# Reading a Mixed-Charge Site on a Polyketide Cyclase, One Substitution at a Time

The target is a bacterial polyketide cyclase, and the site studied here poses an awkward chemical problem. Positive R60, R62 and R143 sit among negative E65, D68, D73 and D141, while L56, Y69 and L70 offer a greasy patch in their midst. A binder has to match each charge with its opposite and still bury something oily.

Target sequence: MCVSGRRRASWSRQRRHRRQRRQRRHRRDASARPPTEGRDPPMTDNRAAFEHFVELFYTRKRVAEAFDYLVADNYRQHNPNIPDGPAAAVEALTPKFDGSPDATFSAERILVDGDLAMVHVRASRPGAADAAVADIYRFEDGRIVEHWDVLQPVPGTSVHDHPMF

The binder is a nanobody, numbered here sequentially along its chain. Its three binding loops, CDR1, CDR2 and CDR3, all reach the site. Every structure and every outcome below was computed; nothing was measured in a laboratory.

Starting design: QVQLVQSGGGLVQAGGSLRLSCAASVRNLRILLMGWYRQAPGKQRELVADIFSSGSTDYADSGKGRFTISRDNAKNTVYLQMNRLKPEDTAVYYCHAFARGSRPVEAWGQGTQVTVSS

Predicted structure:
Amino acid sequence: MCVSGRRRASWSRQRRHRRQRRQRRHRRDASARPPTEGRDPPMTDNRAAFEHFVELFYTRKRVAEAFDYLVADNYRQHNPNIPDGPAAAVEALTPKFDGSPDATFSAERILVDGDLAMVHVRASRPGAADAAVADIYRFEDGRIVEHWDVLQPVPGTSVHDHPMF
Amino acid sequence: QVQLVQSGGGLVQAGGSLRLSCAASVRNLRILLMGWYRQAPGKQRELVADIFSSGSTDYADSGKGRFTISRDNAKNTVYLQMNRLKPEDTAVYYCHAFARGSRPVEAWGQGTQVTVSS
Repeated sequence: MCVSGRRRASWSRQRRHRRQRRQRRHRRDASARPPTEGRDPPMTDNRAAFEHFVELFYTRKRVAEAFDYLVADNYRQHNPNIPDGPAAAVEALTPKFDGSPDATFSAERILVDGDLAMVHVRASRPGAADAAVADIYRFEDGRIVEHWDVLQPVPGTSVHDHPMF
Repeated sequence: QVQLVQSGGGLVQAGGSLRLSCAASVRNLRILLMGWYRQAPGKQRELVADIFSSGSTDYADSGKGRFTISRDNAKNTVYLQMNRLKPEDTAVYYCHAFARGSRPVEAWGQGTQVTVSS
């Protein structure tokens, strides 16, 4: 078996460049300046929306408001302890967030690539070890429709001197 | 589409008060929160206060106890009452809103200068 797979990587770059070129071609007759007089793209792209969601949900611990802002009704949950749908998620999470005044959830890293977003979180509670969390979300039509997570306790020892975050 | 039109602002002596207003014009959208950010020269834009559609409010520490956000739902307008102003409150103040139609929408007001003289 020889298997030919030689076209995949360059295809993705071509599609991105073609999108930008299409915008340039449509600007030809926008004579003095582009038709986008606002100069900036909409602040509601997935990255901008996700950063606001992270602020509301993790930093400010406003679970219901964060979900109302960005989470769709057909929200699918892959954490085995949380049911599907935004209402069930809000009910399950509120005691851990809004209902836990001493708990903190620090967003250490945010990544957004197309319809996938991830936040790398340090979760802290008094009297317990910190947890490292990766929360992964999928967007559809500008809303969050799906969630996965990975959790690890922060260990008390390390083979090196730099922090786990 | 959301349009935010600000009014108020100006020059005031330290210890004085100002009231900022922001009227929202929306079509086929539900406003989820409105609020105020500020940006001083050479600094990042920062939250001052916002109010959610539920009526719940959040305040940044810098203005807590001195600033009050309120909303007139009939006029779709929010107000920021700023009391006991300090020179450190000098900034451009921006109205901000999140709304939801078929997709999330974010809007900003044009900005208004607040200058507090010592």

Each candidate changed one residue of the working design, the best version so far. A candidate replaced it only if it was predicted to bind better.

1. The first candidate carried R30G in CDR1. The binder's R30 formed a salt bridge with the target's D68, and glycine has no side chain to offer in its place. The candidate is expected to be a weaker binder, so the working design stayed as it was. The model found no reliable placement for G30, so its contacts cannot be read. Losing the positive charge opposite D68 is a likely reason.

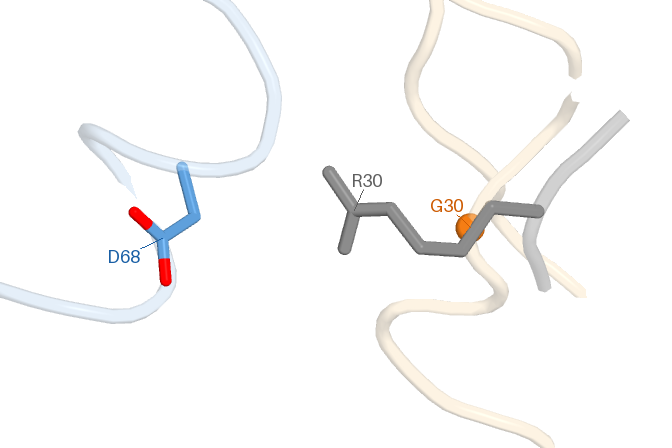
Close-up of R30G, with the binder's old residue in gray, the new one in orange and the target's D68 in blue. Throughout, dashed lines are the polar contacts of just the one model drawn; only those that persist from model to model count as bonds in the text.

2. Next came S102D, in CDR3. S102 used its backbone, not its side chain, to hydrogen-bond the target's R143. The substitution put a negative charge near that arginine. Predicted binding was about level with the working design, which was kept. D102 held the same backbone hydrogen bond in a slightly shifted pose, and no salt bridge to R143 appeared. The side chain probably matters little here because the backbone makes the contact.

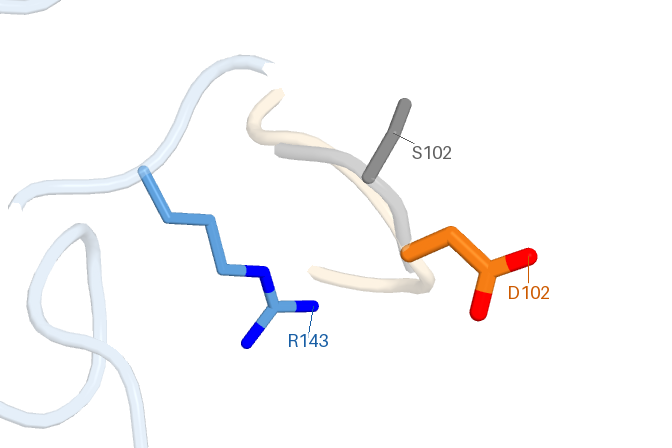
Close-up of S102D, with the target's R143.

3. S56K changed CDR2, where the S56 side chain hydrogen-bonded the target's R62. Lysine is longer and positively charged. The candidate is expected to bind about as well as the working design, and it was not carried forward. K56 reached the target's E65 and D98 with salt bridges, but it also lay against R62, a like charge, and the binder's D58 lost its packing on R60. The new attractions and the new repulsion may roughly cancel.

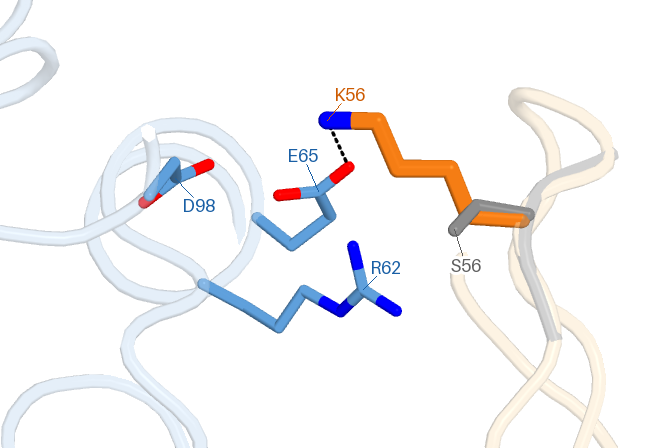
Close-up of S56K, with the old binder laid onto the new pose and the target's R62, E65 and D98 drawn.

4. R30W returned to CDR1 and the arginine that paired with the target's D68. Tryptophan is large and aromatic but carries no charge. This candidate, too, is expected to be a weaker binder, and R30 stayed. The modelled position of W30 was too uncertain to interpret. Bulk, it seems, does not substitute for a positive charge facing an aspartate.

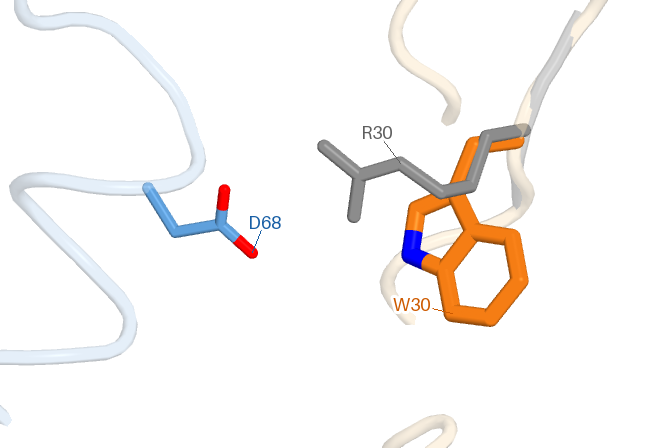
Close-up of R30W, with the variant laid onto the earlier design's pose and the target's D68 drawn.

5. T57A trimmed a CDR2 residue whose backbone hydrogen-bonded the target's R62. Alanine keeps the backbone but removes the hydroxyl. No clear change in binding was predicted, so the working design remained. In the shifted pose A57 had no steady contact with the target, and D58 no longer packed on R60. That the prediction held level suggests the hydrogen bond at position 57 contributes little.

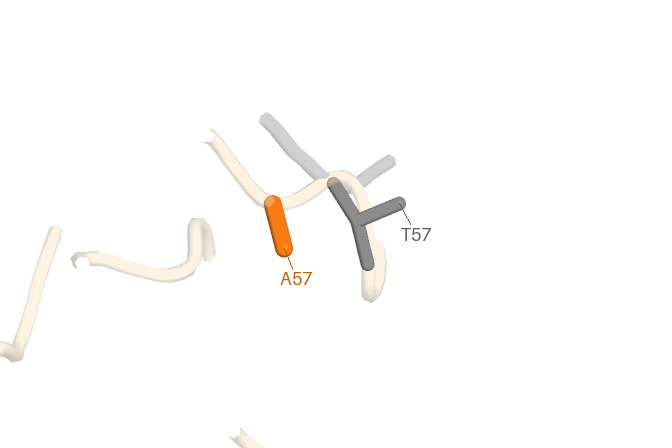
Close-up of T57A; no target residue lies close enough to be drawn.

6. T57I tested the same CDR2 position with a bulkier, purely oily side chain, again in place of a threonine whose backbone bonded R62. The candidate is expected to be neither a stronger nor a weaker binder to any clear degree, and it was set aside. I57 only brushed R62, and D58 again lost its packing on R60. An oily group probably gains little with only an arginine nearby.

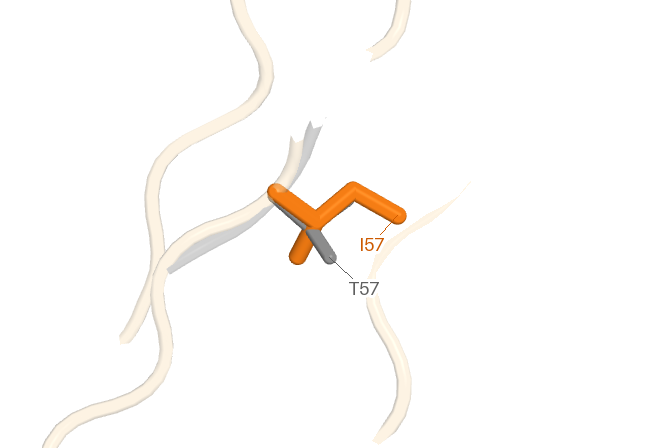
Close-up of T57I, with the old binder laid onto the new pose; no target residue lies close enough to be drawn.

7. F52R altered the centre of the CDR2 contact. F52 packed on the target's L56, R62 and E65, and arginine swaps its aromatic ring for a positive charge. The candidate is expected to be a far weaker binder, so F52 was retained. No dependable pose emerged for R52. A likely reason is that the change gives up oily contact with L56 while adding positive charge close to R60 and R62.

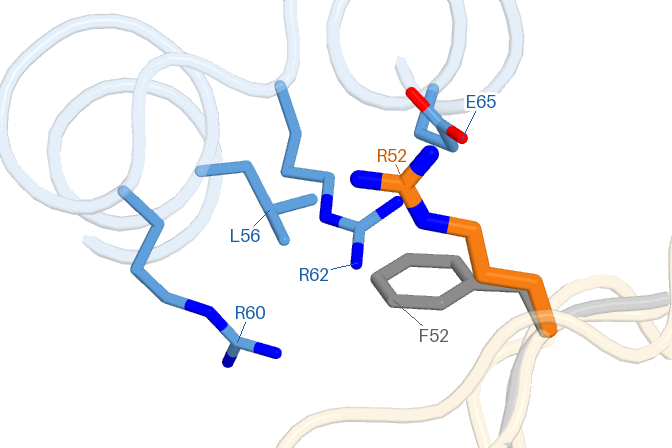
Close-up of F52R, with the variant laid onto the earlier design's pose and the target's L56, R60, R62 and E65 drawn.

8. L32V made a small change in CDR1, shortening an oily side chain that packed on the target's D68 and Y69. The candidate is expected to be a stronger binder, and it became the new working design. V32 packed on E65 and Y69 in a shifted pose. Elsewhere, F98 now also packed on L56, and the R100 side chain gained hydrogen bonds to the backbone of F67 and V71. The smaller valine may let the neighbouring loops settle closer, though the contacts cannot prove it.

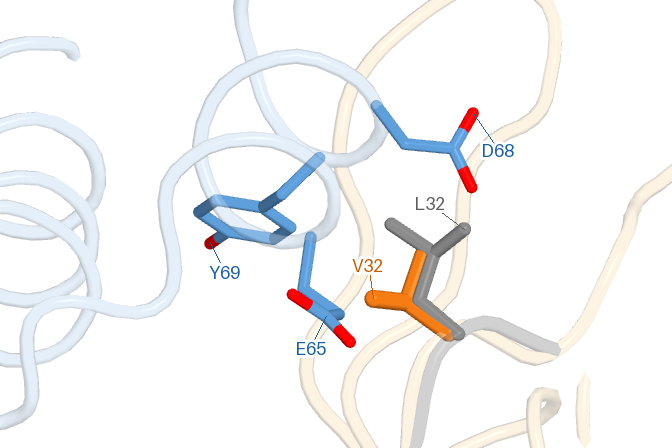
Close-up of L32V, with the old binder laid onto the new pose and the target's E65, D68 and Y69 drawn.

9. R100D reversed a charge in CDR3. In the new working design, the R100 side chain hydrogen-bonded the backbone of the target's F67, D68 and V71, and also packed on R143 despite the like charge. The candidate is expected to be a far weaker binder, and R100 stayed. D100 could not be placed with confidence. Aspartate is shorter and negative, so it probably cannot replace those bonds and may be repelled by nearby D68 and D73.

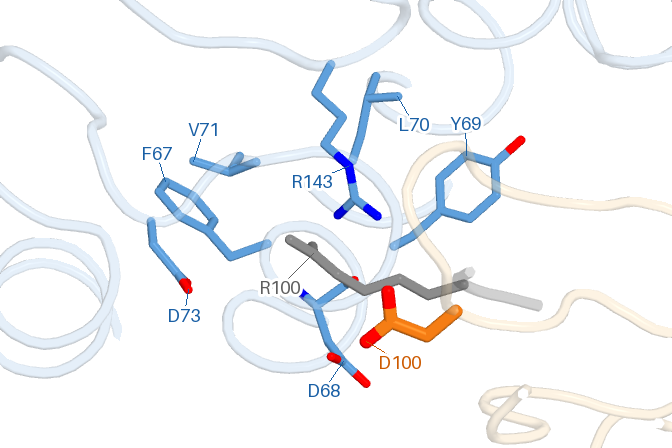
Close-up of R100D, with the variant laid onto the earlier design's pose and the target's F67, D68, Y69, L70, V71, D73 and R143 drawn.

10. T57D brought a negative charge to the CDR2 position whose backbone bonded the target's R62. On paper, an aspartate near an arginine looks inviting. Yet the candidate is expected to be a far weaker binder, and T57 was kept. The model gave no trustworthy position for D57, so the contacts do not explain the size of the drop.

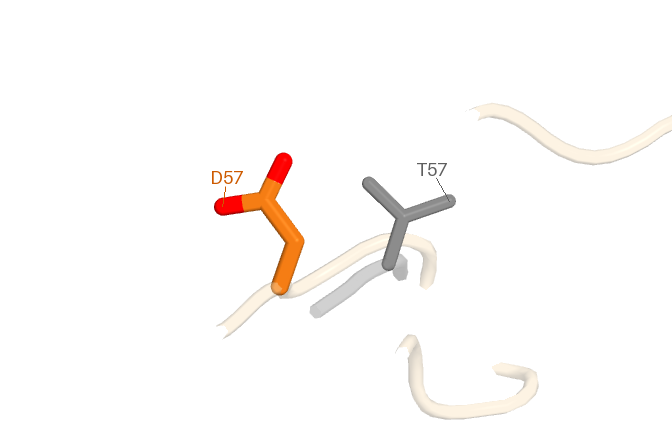
Close-up of T57D; no target residue lies close enough to be drawn.

11. R103I replaced a CDR3 arginine that packed on the target's M43 and D141 and whose side chain hydrogen-bonded the backbone of D141. Isoleucine is oily and uncharged. The candidate is expected to be a weaker binder, so the arginine remained. I103 made only glancing contact with D141, G142 and R143, while the binder's R45 picked up packing on P34. The likely loss is a polar, positive partner for the D141 region.

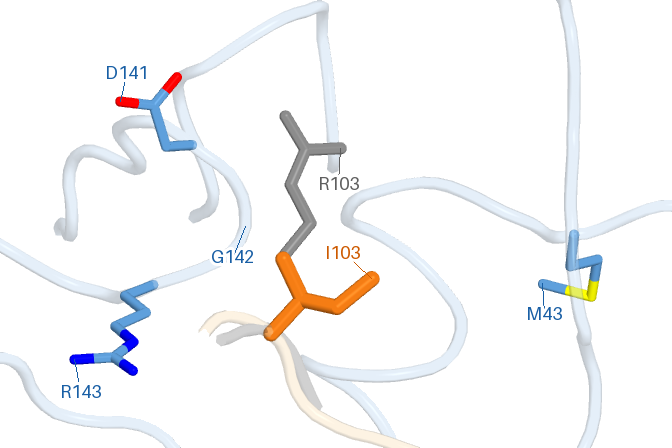
Close-up of R103I, with the target's M43, D141, G142 and R143.

12. F98L exchanged one oily CDR3 side chain for a smaller one without a ring. F98 packed on the target's H52, L56 and Y69. The candidate is expected to be a far stronger binder, and it became the working design. L98 kept H52 and Y69 but gave up L56, which the binder's L33 now covered; P104 also packed on A49, while R100 lost its bond to F67. Leucine may simply fit this pocket better and leave room for its neighbours.

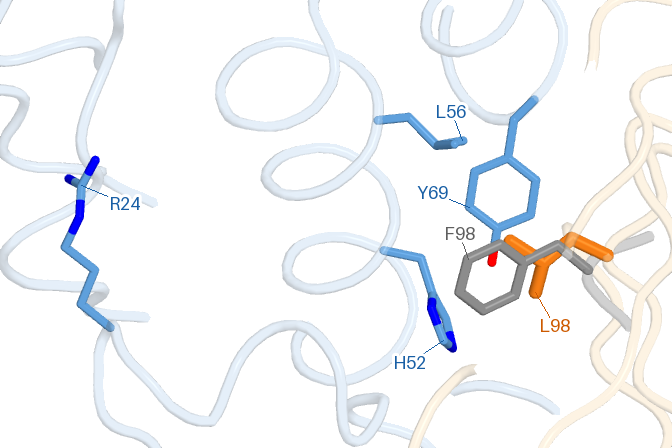
Close-up of F98L, with the target's R24, H52, L56 and Y69.

13. L98I followed at the same CDR3 position, where L98 now packed on the target's H52 and Y69. Isoleucine has the same atoms in a different branching pattern. The candidate is expected to be a far weaker binder, and leucine was kept. I98 still packed on H52 and Y69, but the pose shifted and R103 lost M43. Side-chain shape is the likely difference, since size and oiliness barely change, but the contacts alone do not account for so large a drop.

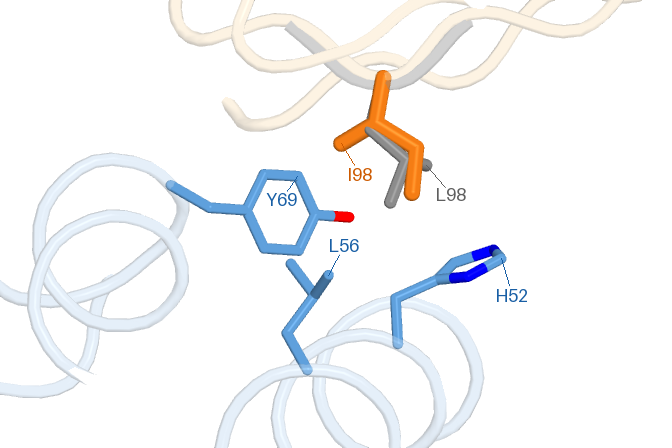
Close-up of L98I, with the target's H52, L56 and Y69.

14. S102N revisited the CDR3 residue whose backbone hydrogen-bonded the target's R143, this time with a larger, neutral polar side chain. Binding was predicted to be essentially unchanged, and the working design stood. N102 kept the backbone bond, and R103 gained a salt bridge with D141, with no clear benefit. As with S102D, the side chain seems to matter little.

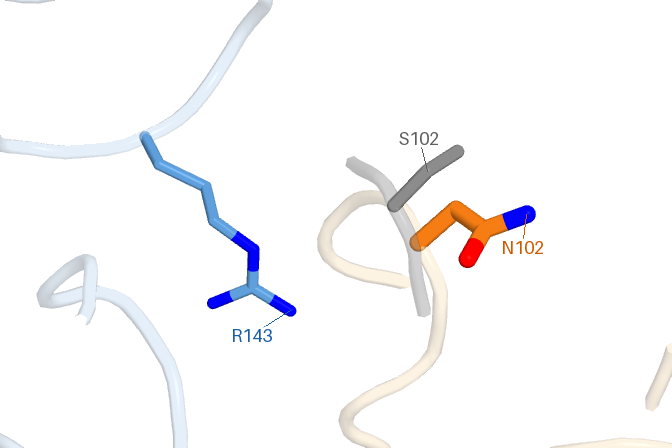
Close-up of S102N, with the target's R143.

15. D58Y removed a CDR2 aspartate that formed salt bridges with the target's R60 and R62, offering an aromatic ring instead. The candidate is expected to perform on a par with the working design, which was retained. Y58 packed on R60. S54 gained a hydrogen bond to E65 and R100 a salt bridge with D73, while L33 lost L56 and T57 lost its bond to R62. Aromatic packing and these new contacts may offset the lost charge pairs.

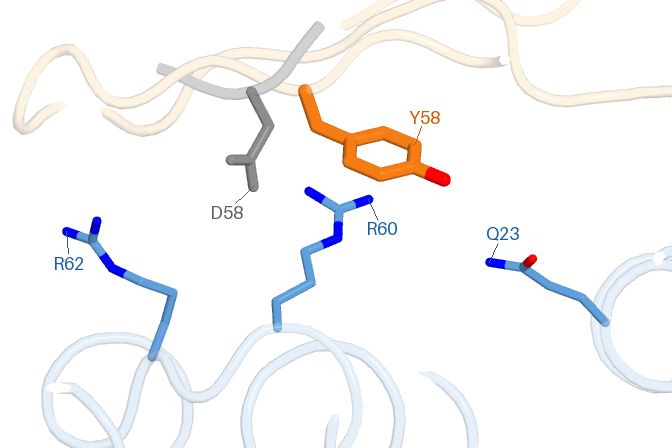
Close-up of D58Y, with the target's Q23, R60 and R62.

16. E106T shortened a CDR3 side chain and removed its charge. E106 hydrogen-bonded and packed on the target's H52, while its backbone bonded T44. The candidate is expected to be a weaker binder, so E106 stayed. T106 kept both H52 contacts but lost the T44 bond, and R103 no longer packed on M43. The lost contacts, the lost charge or both could be responsible.

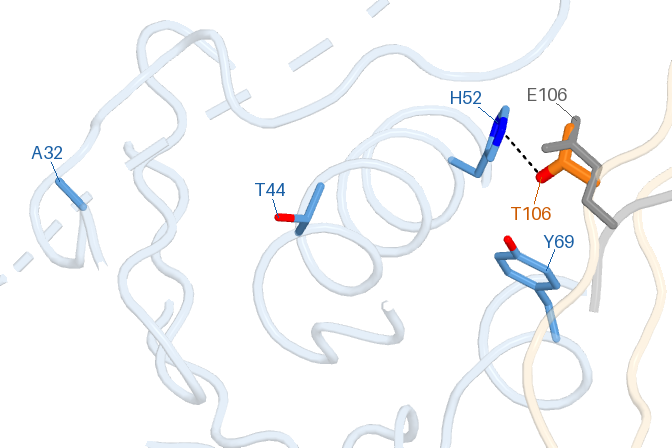
Close-up of E106T, with the target's A32, T44, H52 and Y69.

The best design overall is therefore the starting nanobody with two substitutions, L32V and F98L. It is expected to be a far stronger binder than the start, and its modelled interface is confident.

Final design: QVQLVQSGGGLVQAGGSLRLSCAASVRNLRIVLMGWYRQAPGKQRELVADIFSSGSTDYADSGKGRFTISRDNAKNTVYLQMNRLKPEDTAVYYCHALARGSRPVEAWGQGTQVTVSS

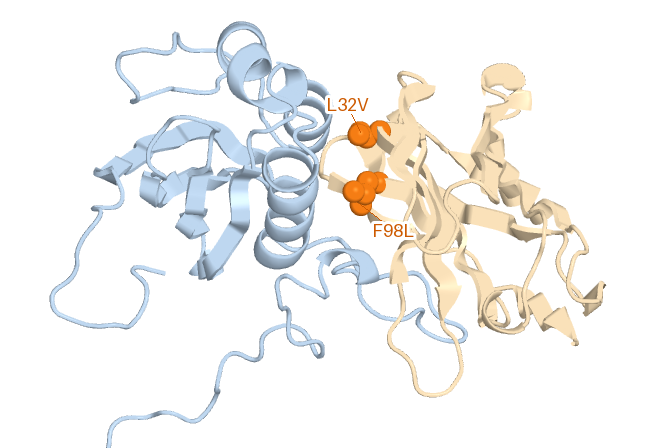
The whole final complex, with the target in pale blue, the binder in pale orange and the side chains that differ from the start shown as orange spheres.

What does this target want from a binder? The predictions favor charges placed opposite their partners. Position 30 wants a positive side chain for D68, since neither glycine nor tryptophan served. Position 100 favors arginine, which bonds the backbone around D68 and V71, over aspartate. Position 103 favors arginine near D141 over an oily residue, and position 106 favors glutamate over threonine beside H52 and T44.

The greasy patch wants oily side chains of the right shape. Position 52 favors phenylalanine against L56 and should not be given a positive charge. Position 32 favors valine over leucine, and position 98 favors leucine over both phenylalanine and isoleucine, so shape there appears to count as much as oiliness.

Other positions look more forgiving. Position 102 accepted serine, aspartate and asparagine, position 56 accepted lysine, and position 58 accepted tyrosine. Position 57 tolerated alanine and isoleucine but not aspartate, a warning that a nearby opposite charge does not guarantee a gain. D50, which pairs with R60, and P104, which packs on Y69 and L70, also belong to the modelled interface, but neither was varied, so their importance remains untested.